Side-chain substitutions in a minibinder against a DUF1048 protein

Target, a DUF1048 domain-containing protein from Lacticaseibacillus (possibly one domain of it): MGGKQMSVISDKKAWLAFRKEVKALPKDYVIVFDAIQNYAFKVAPYVPHDTGAVLTQLLELFQTSAAEGLDVLAVCGDDVGKFANDLILNARTSA

Starting binder, 92 residues: QKTYEELIEELVSELIELYKNNGYEPSESEIDELLKKTMKKFENLSLEQLRNLRMYAFALADDEDEDGDPFLSEIYFIAADILKEIIEEREQ

Structure prediction before any mutation:
Amino acid sequence: MGGKQMSVISDKKAWLAFRKEVKALPKDYVIVFDAIQNYAFKVAPYVPHDTGAVLTQLLELFQTSAAEGLDVLAVCGDDVGKFANDLILNARTSA
Amino acid sequence: QKTYEELIEELVSELIELYKNNGYEPSESEIDELLKKTMKKFENLSLEQLRNLRMYAFALADDEDEDGDPFLSEIYFIAADILKEIIEEREQ
Repeated sequence: MGGKQMSVISDKKAWLAFRKEVKALPKDYVIVFDAIQNYAFKVAPYVPHDTGAVLTQLLELFQTSAAEGLDVLAVCGDDVGKFANDLILNARTSA
Repeated sequence: QKTYEELIEELVSELIELYKNNGYEPSESEIDELLKKTMKKFENLSLEQLRNLRMYAFALADDEDEDGDPFLSEIYFIAADILKEIIEEREQ
């Protein structure tokens, strides 16, 4: 009941709206976003984290960075896997 | 440790059997029975894992709706609804 606003992606409508925003990113950002999304779901059973928070934070970062004209790899650095891991680790829960 | 794909496919298999065998929607009692079975089957998953699994079901449903099987898309969305009920039960 209380304290359940862990993610804005909480129902079908919210998920579809979220994906529409992702697809509105420049093509190179969408490719990297989808790779990180798939990775987050793959590691979730082993590294407990709030996947919704990861994806929401990533979208906000990518929207801002794309609006500033930055290349997606300038945002993620040379090692996208390390970037994804850092993002997931920052969303870890004590569960 | 089962992957989210393995867990979702277990639930989806049950749902396909329920929906495949009728020209009608499953009865309320059939859905309730599946809900109870799934609650027991997933009893060792944390709330966080259940929420993540539900979100994964949304992703699979969206993929099927986009360029796949509309029936399977609906089944994934129904699986997400089953997971929602389990989460709400646990939060009580």

The site includes a hydrophobic patch around the target's Ile9, Trp15 and Phe41. Near Trp15 lie the basic residues Lys12, Arg19 and Lys23, while beyond Phe41 the chain runs from Ala44 and Pro45 into a loop at Pro48 to Asp50. The binder meets this surface mainly with helix 3, helped by its N-terminus, helix 1 and helix 4.

All structures and effects on binding come from computer prediction, not measurement. Each step changes the binder and compares it with the baseline, the best design so far.

Step 1. Following p.Ala59Leu, how does the binder compare with the baseline? Result: It is predicted to bind worse. Ala59, in helix 3, rests against the target's Trp15 and Phe41. Leucine's branched side chain may fit awkwardly there, but the model cannot place this variant reliably, so the reason is uncertain. Alanine stays.

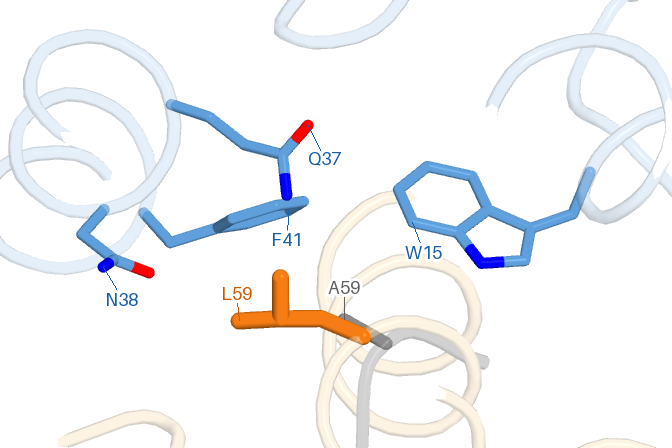
Close-up of p.Ala59Leu with Trp15, Gln37, Asn38 and Phe41, showing the old side chain in gray, the new one in orange and target residues in blue. Dashes in these pictures mark polar contacts in a single prediction; only those that persist from model to model count as bonds in the text.

Step 2. What would you expect p.Glu28Asp, p.Met55Leu and p.Asp62Glu together to do to binding? Result: Probably strengthen it greatly. In helix 3, Asp62 lies against the target's Trp15 and Leu16. The longer Glu62 still meets Leu16, hydrogen-bonds to Trp15 and forms salt bridges with Arg19 and Lys23. Leu55 keeps methionine's contacts with the target's Ile9 and Phe41 but loses Trp15, Thr51 and Gly52. Position 28, in helix 2, has no lasting target contact either way. The salt bridges are a plausible cause, though this step cannot divide the credit. All three substitutions enter the baseline.

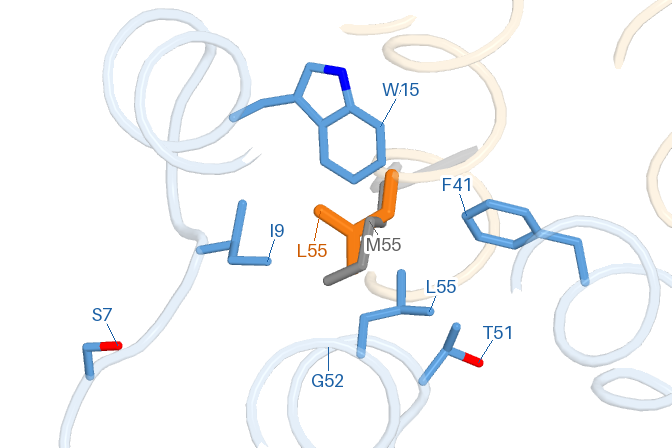
The binder's p.Met55Leu with target residues including Ile9, Trp15, Phe41, Thr51 and Gly52.

Step 3. How would you characterise the effect of p.Phe58Leu? Result: Very unfavourable, with predicted binding suffering badly. From helix 3, the Phe58 ring spans the target's Asp11, Lys12 and Trp15, whereas leucine reaches only Trp15. Neighbouring binder residues pick up hydrophobic contacts, but these apparently cannot replace the broad, flat ring. Phenylalanine stays.

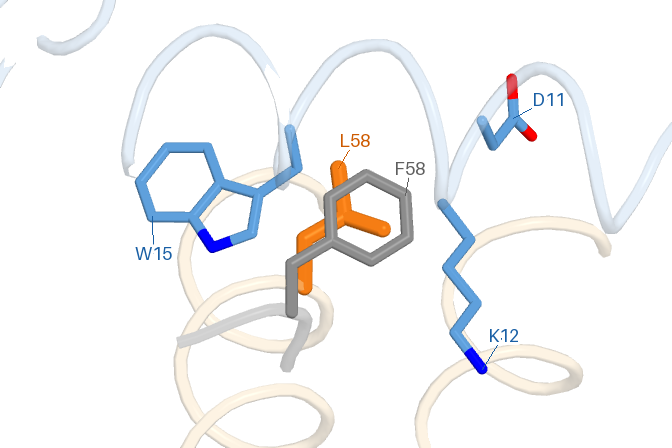
The binder's p.Phe58Leu with the target's Asp11, Lys12 and Trp15.

Step 4. With p.Glu62Ile, p.Glu66Ala and p.Phe77Arg, how does the binder compare? Result: It binds worse in the model. The glutamates of helix 3 give up their salt bridges to the target's Arg19 and Lys23, and position 77, in helix 4, leaves Lys12. The binder docks differently, with Ile62 and Ala66 near the target's Tyr39 and Arg77 paired with its Asp79. Removing acids and adding a base probably spoils the match to the original basic patch. None is kept.

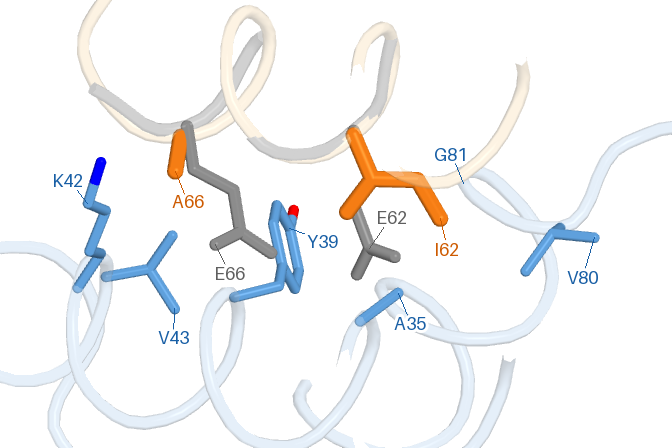
Close-up of p.Glu62Ile and p.Glu66Ala, with the old binder laid onto the new pose, by the target's Ala35, Tyr39, Lys42, Val80 and Gly81.

Step 5. What, if anything, should p.Gln49Trp do to binding strength? Result: Probably weaken it. Gln49, in helix 3, only grazes the target's Pro45, while tryptophan rests against it. Aromatic rings often sit well on proline, so the contacts do not explain the loss. Glutamine stays.

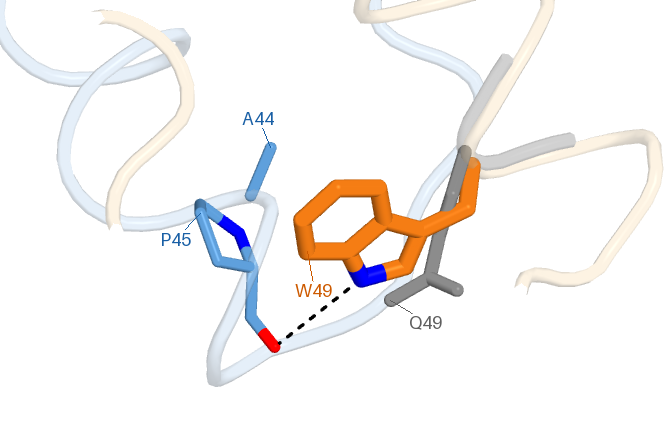
The binder's p.Gln49Trp with the target's Ala44 and Pro45.

Step 6. What is the effect of p.Ile78Val? Result: Favourable, as predicted binding improves. Neither residue at this helix 4 position keeps a contact with the target, so the interface offers no explanation. Removing a methyl group might adjust the binder's own packing. Val78 joins the baseline.

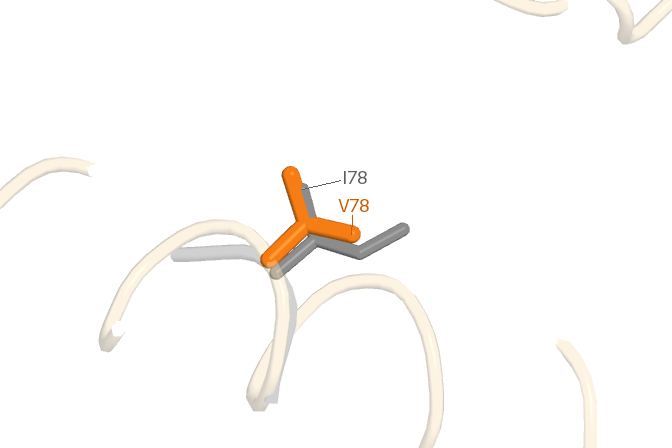
Close-up of p.Ile78Val, with no target residue near enough to be drawn.

Step 7. Following p.Glu62Asp, how does the binder fare against the baseline? Result: It is predicted to bind far worse. Glu62 hydrogen-bonds to the target's Trp15 and pairs with Arg19 and Lys23. Aspartate has the same charge but is one methylene shorter, and it loses these bonds, only brushing Trp15, Leu16 and Arg19. This reversal isolates part of step 2 and suggests that the acid needs glutamate's reach. Glu62 stays.

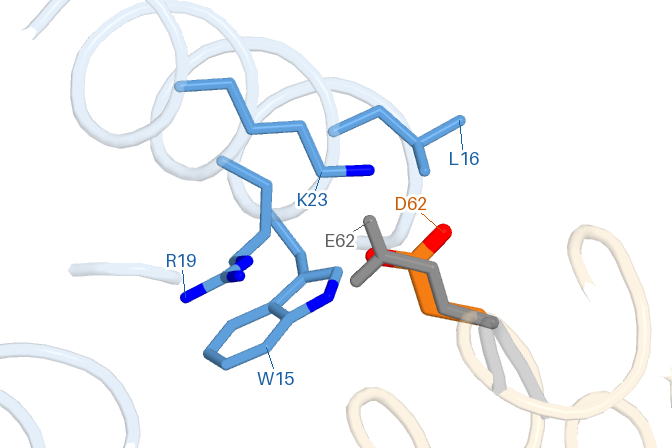
The binder's p.Glu62Asp with the target's Trp15, Leu16, Arg19 and Lys23.

Step 8. What would you expect from p.Glu48Met, p.Glu66Ala and p.Phe77Tyr together? Result: Probably much weaker binding. Met48, in helix 3, still lies along the target's loop but lacks glutamate's hydrogen bonds to Thr93 and the His49 backbone. Ala66 loses the salt bridge to the target's Lys23, while Tyr77 meets Lys12 as phenylalanine does. The lost polar contacts may matter, but no single substitution can be blamed. The baseline stands.

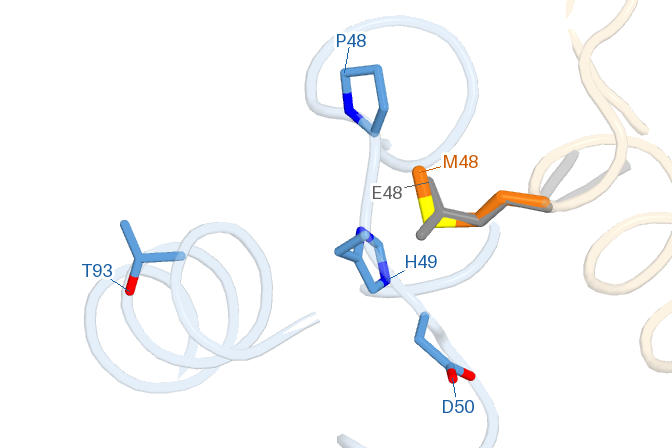
The binder's p.Glu48Met with the target's Pro48, His49, Asp50 and Thr93.

Step 9. How would you describe the effect of p.Phe77Trp? Result: Favourable, with better modelled binding. Both rings lie against the target's Lys12, and no new partner appears. The larger, electron-rich indole may cover the lysine's carbon chain better or interact more favourably with its positive charge. Trp77 is carried forward.

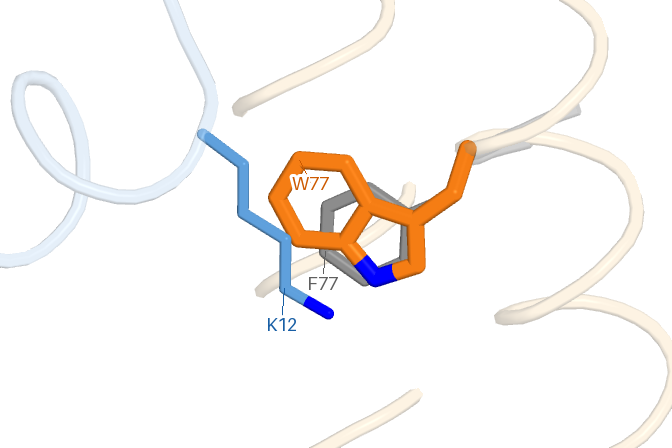
The binder's p.Phe77Trp with the target's Lys12.

Step 10. With Trp77 in place, how does a binder carrying p.Phe58Leu compare? Result: It is predicted to bind far worse. As in step 3, leucine keeps the target's Trp15 but loses Asp11 and Lys12. A larger ring at position 77 apparently does not make up for the one removed at 58. Phe58 stays.

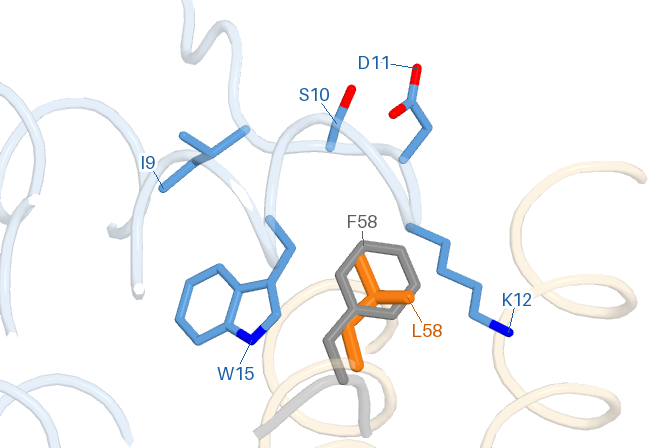
The binder's p.Phe58Leu with the target's Ile9, Ser10, Asp11, Lys12 and Trp15.

Step 11. What should p.Glu48Ile do to binding, if anything? Result: Probably nothing much. Glu48 touches the target's His49 and Asp50 and hydrogen-bonds to Thr93. Isoleucine keeps only Asp50, and the binder's Phe58 also slips away from Lys12. The hydrogen bond seems dispensable, or its loss may be offset by removing an acid from beside the acidic Asp50. With no gain, Glu48 stays.

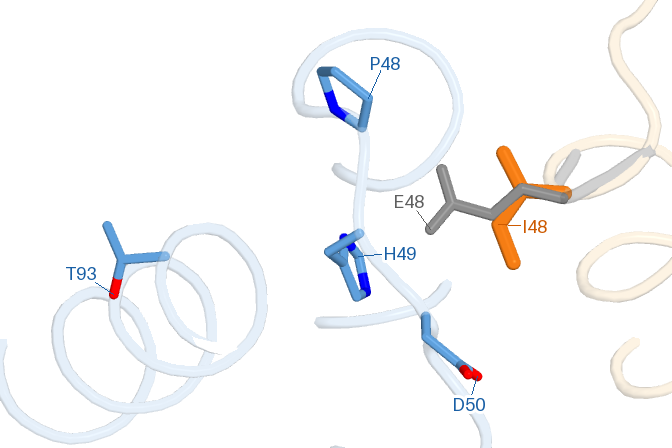
The binder's p.Glu48Ile with the target's Pro48, His49, Asp50 and Thr93.

Step 12. How would you characterise p.Trp77Gln? Result: Unfavourable, as computed binding suffers. Glutamine still touches the target's Lys12 and adds a hydrogen bond to it, and the binder's Asp65 gains a salt bridge to the same lysine. Polar contacts must compete with water, and here they seem to be worth less than a broad aromatic face. Trp77 stays.

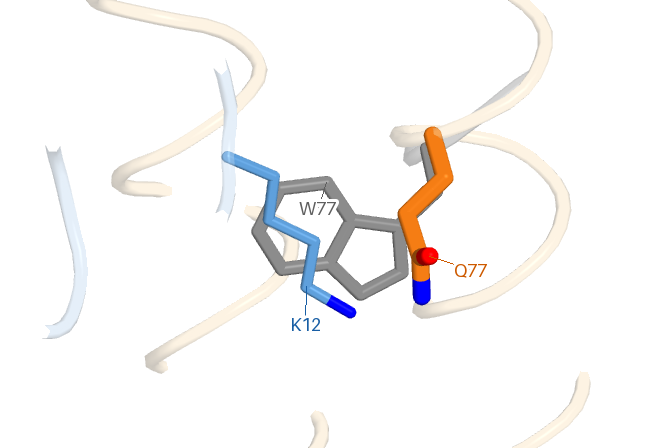
The binder's p.Trp77Gln with the target's Lys12.

Step 13. Following p.Tyr4Leu, p.Glu48Ile and p.Phe58Leu, how does the binder compare? Result: It binds far worse in the model. In helix 1, Tyr4 covers the target's Ala44 and Pro45, whereas Leu4 meets Phe41 and Pro45. Ile48 only skims the target's loop, and Leu58 again keeps just Trp15. The binder shifts, losing hydrogen bonds from Gln1 and Arg54. Step 10 suggests that Leu58 could account for much of the loss, while the part played by Leu4 is unknown. None is kept.

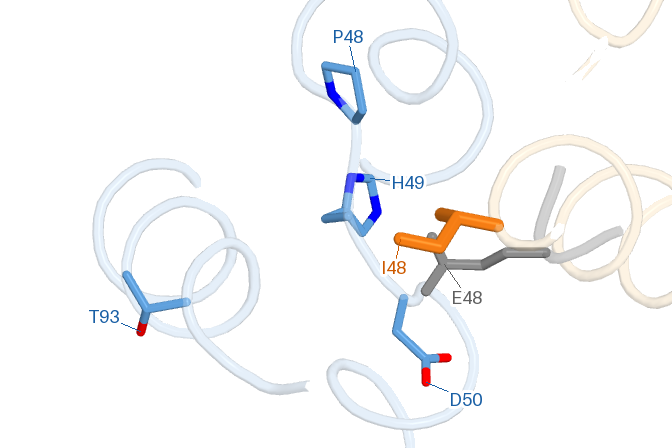
Close-up of p.Glu48Ile with the target's Pro48, His49, Asp50 and Thr93.

Step 14. What would you expect p.Tyr4His to do? Result: Probably weaken binding greatly. Histidine keeps the contact with the target's Pro45 but loses Ala44. Further away, the binder's Glu48 loses its hydrogen bond to Thr93 and Phe58 loses Lys12. The smaller, more polar ring may seat this end of the binder less well. Tyr4 stays.

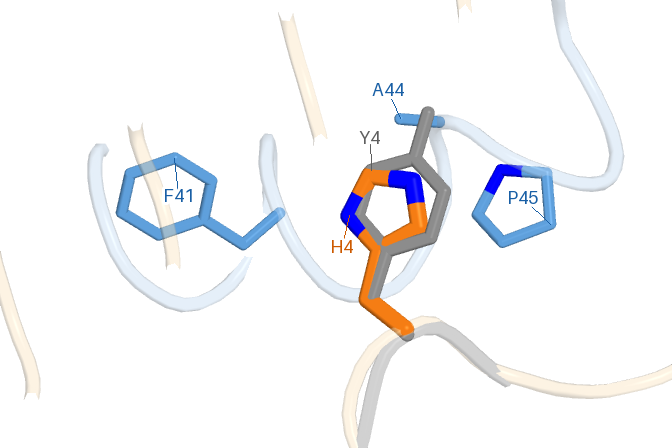
The binder's p.Tyr4His with the target's Phe41, Ala44 and Pro45.

Step 15. What is the joint effect of p.Gln1Phe, p.Tyr56Lys and p.Glu66Arg? Result: Very unfavourable for predicted binding. At the N-terminus, Phe1 still touches the target's Tyr46 but lacks Gln1's backbone hydrogen bond to it. Lys56, in helix 3, meets the target's Phe41 as tyrosine does, though without a ring. Arg66 replaces a salt bridge with a positive charge beside the target's Lys23. Repulsion is a likely contributor, but it is not tested alone. The baseline stands.

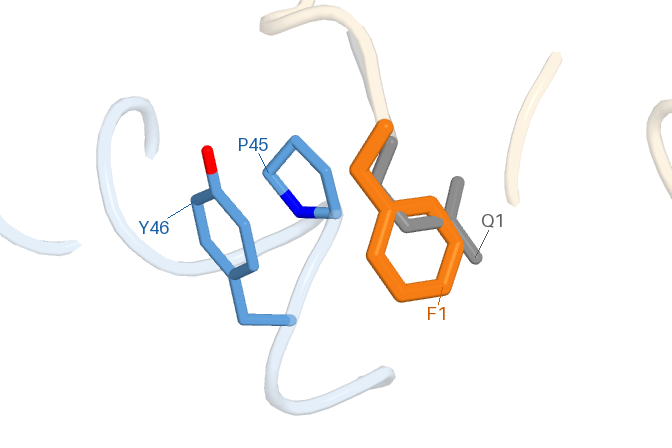
Close-up of p.Gln1Phe with the target's Pro45 and Tyr46.

Step 16. After p.Lys2Arg, how does the binder compare? Result: It is predicted to bind comparably. Both residues, in the N-terminal loop, make only glancing contact with the target's Pro45 and Tyr46. Exchanging one long, basic side chain for another at the rim would be expected to change little. Lys2 stays.

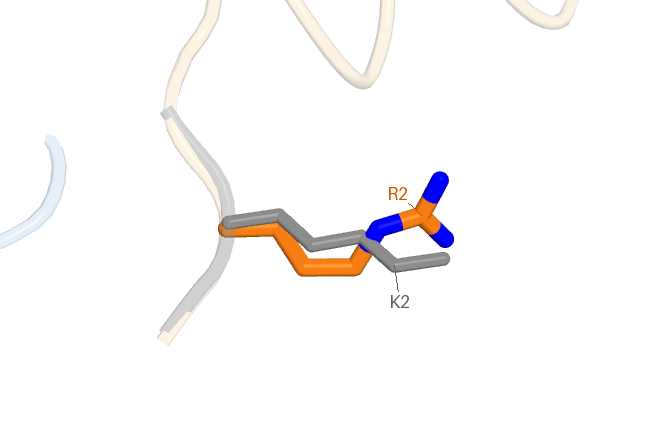
Close-up of p.Lys2Arg, with no target residue near enough to be drawn.

Step 17. What might p.Ala59Lys do to binding strength? Result: Probably little or nothing. In this baseline Ala59 touches the target's Trp15, and lysine reaches Phe41 as well. Its flexible, unbranched chain may run along the rings while leaving the charged tip exposed. Size alone is therefore unlikely to explain leucine's result in step 1. Ala59 is retained.

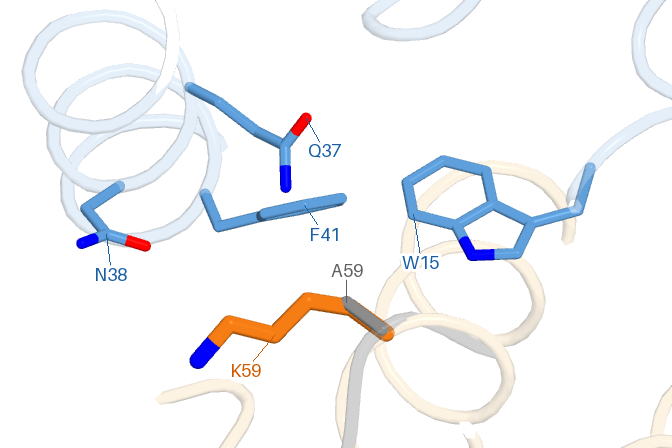
The binder's p.Ala59Lys with the target's Trp15, Gln37, Asn38 and Phe41.

Step 18. How would you characterise p.Gln1Tyr, p.Glu48His and p.Gln49Trp together? Result: Very unfavourable, with modelled binding falling sharply. Tyr1 touches the target's Tyr46 without the backbone hydrogen bond, and His48 keeps only a contact with Thr93, also losing its hydrogen bond. Trp49 rests on the target's Pro45 but gives up the hydrogen bond that Gln49 now makes to that residue's backbone. Trp49 is also unfavourable alone in step 5, though the shares here cannot be separated. None is kept.

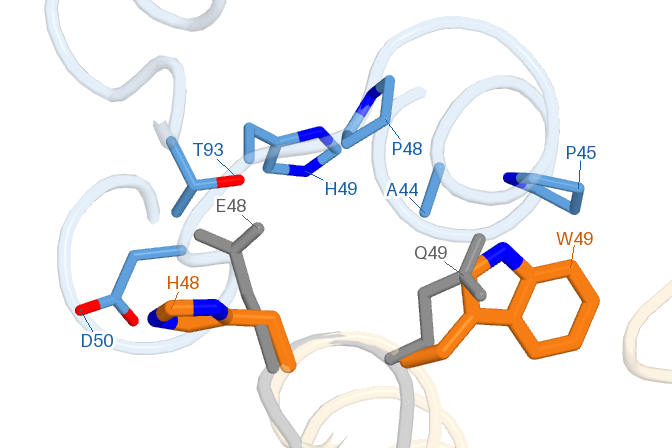
The binder's p.Glu48His and p.Gln49Trp with the target's Ala44, Pro45, Pro48, His49, Asp50 and Thr93.

Step 19. Following p.Ala59Glu, how does the binder compare with the baseline? Result: It is predicted to bind far worse. Glutamate touches the target's Phe41 but loses alanine's contact with Trp15. A carboxylate is costly to bury and poorly suited to aromatic faces, whereas lysine's charge is more compatible with them and sits on a longer chain. That difference could explain the contrast with step 17. Ala59 stays.

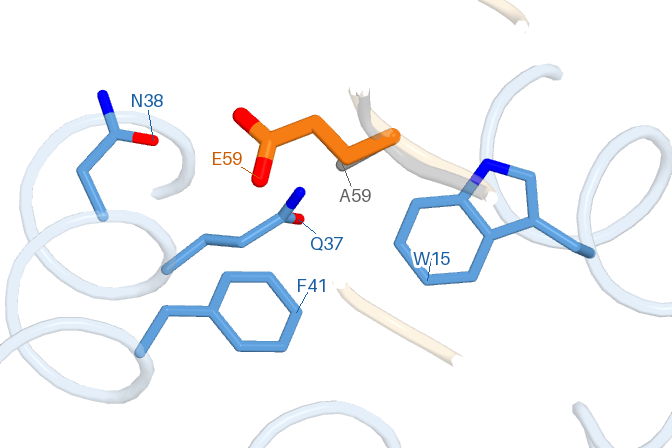
The binder's p.Ala59Glu with the target's Trp15, Gln37, Asn38 and Phe41.

The best design overall is the baseline reached in step 9, carrying p.Glu28Asp, p.Met55Leu, p.Asp62Glu, p.Phe77Trp and p.Ile78Val. It is predicted to bind far better than the starting binder, and the model is confident of its interface.

Final binder: QKTYEELIEELVSELIELYKNNGYEPSDSEIDELLKKTMKKFENLSLEQLRNLRLYAFALAEDEDEDGDPFLSEIYWVAADILKEIIEEREQ

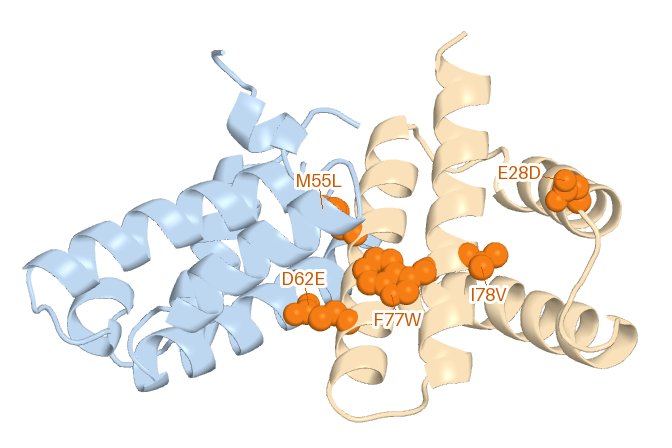
The whole final complex, with the target in pale blue, the binder in pale orange and side chains that differ from the start as orange spheres.

What does this target want from a binder? The predictions favour aromatic rings at three binder positions: Phe58 across the target's Asp11, Lys12 and Trp15, Trp77 against its Lys12, and Tyr4 over its Ala44 and Pro45. They also favour an acid with glutamate's reach at position 62, bonding to the target's Trp15, Arg19 and Lys23. The binder's Glu66 adds a salt bridge to Lys23, while Leu55 and Tyr56 cover the hydrophobic patch, although none of these three is tested alone. Val78 helps for reasons the contacts do not show.

The predictions allow some freedom, accepting arginine at binder position 2, isoleucine at 48 and lysine in place of alanine at 59. They advise against histidine at 4, tryptophan at 49, leucine at 58, leucine or glutamate at 59, aspartate at 62 and glutamine at 77. On the less direct evidence of combined substitutions, they also discourage removing acids from, or adding bases to, the surface that faces the target's Arg19 and Lys23.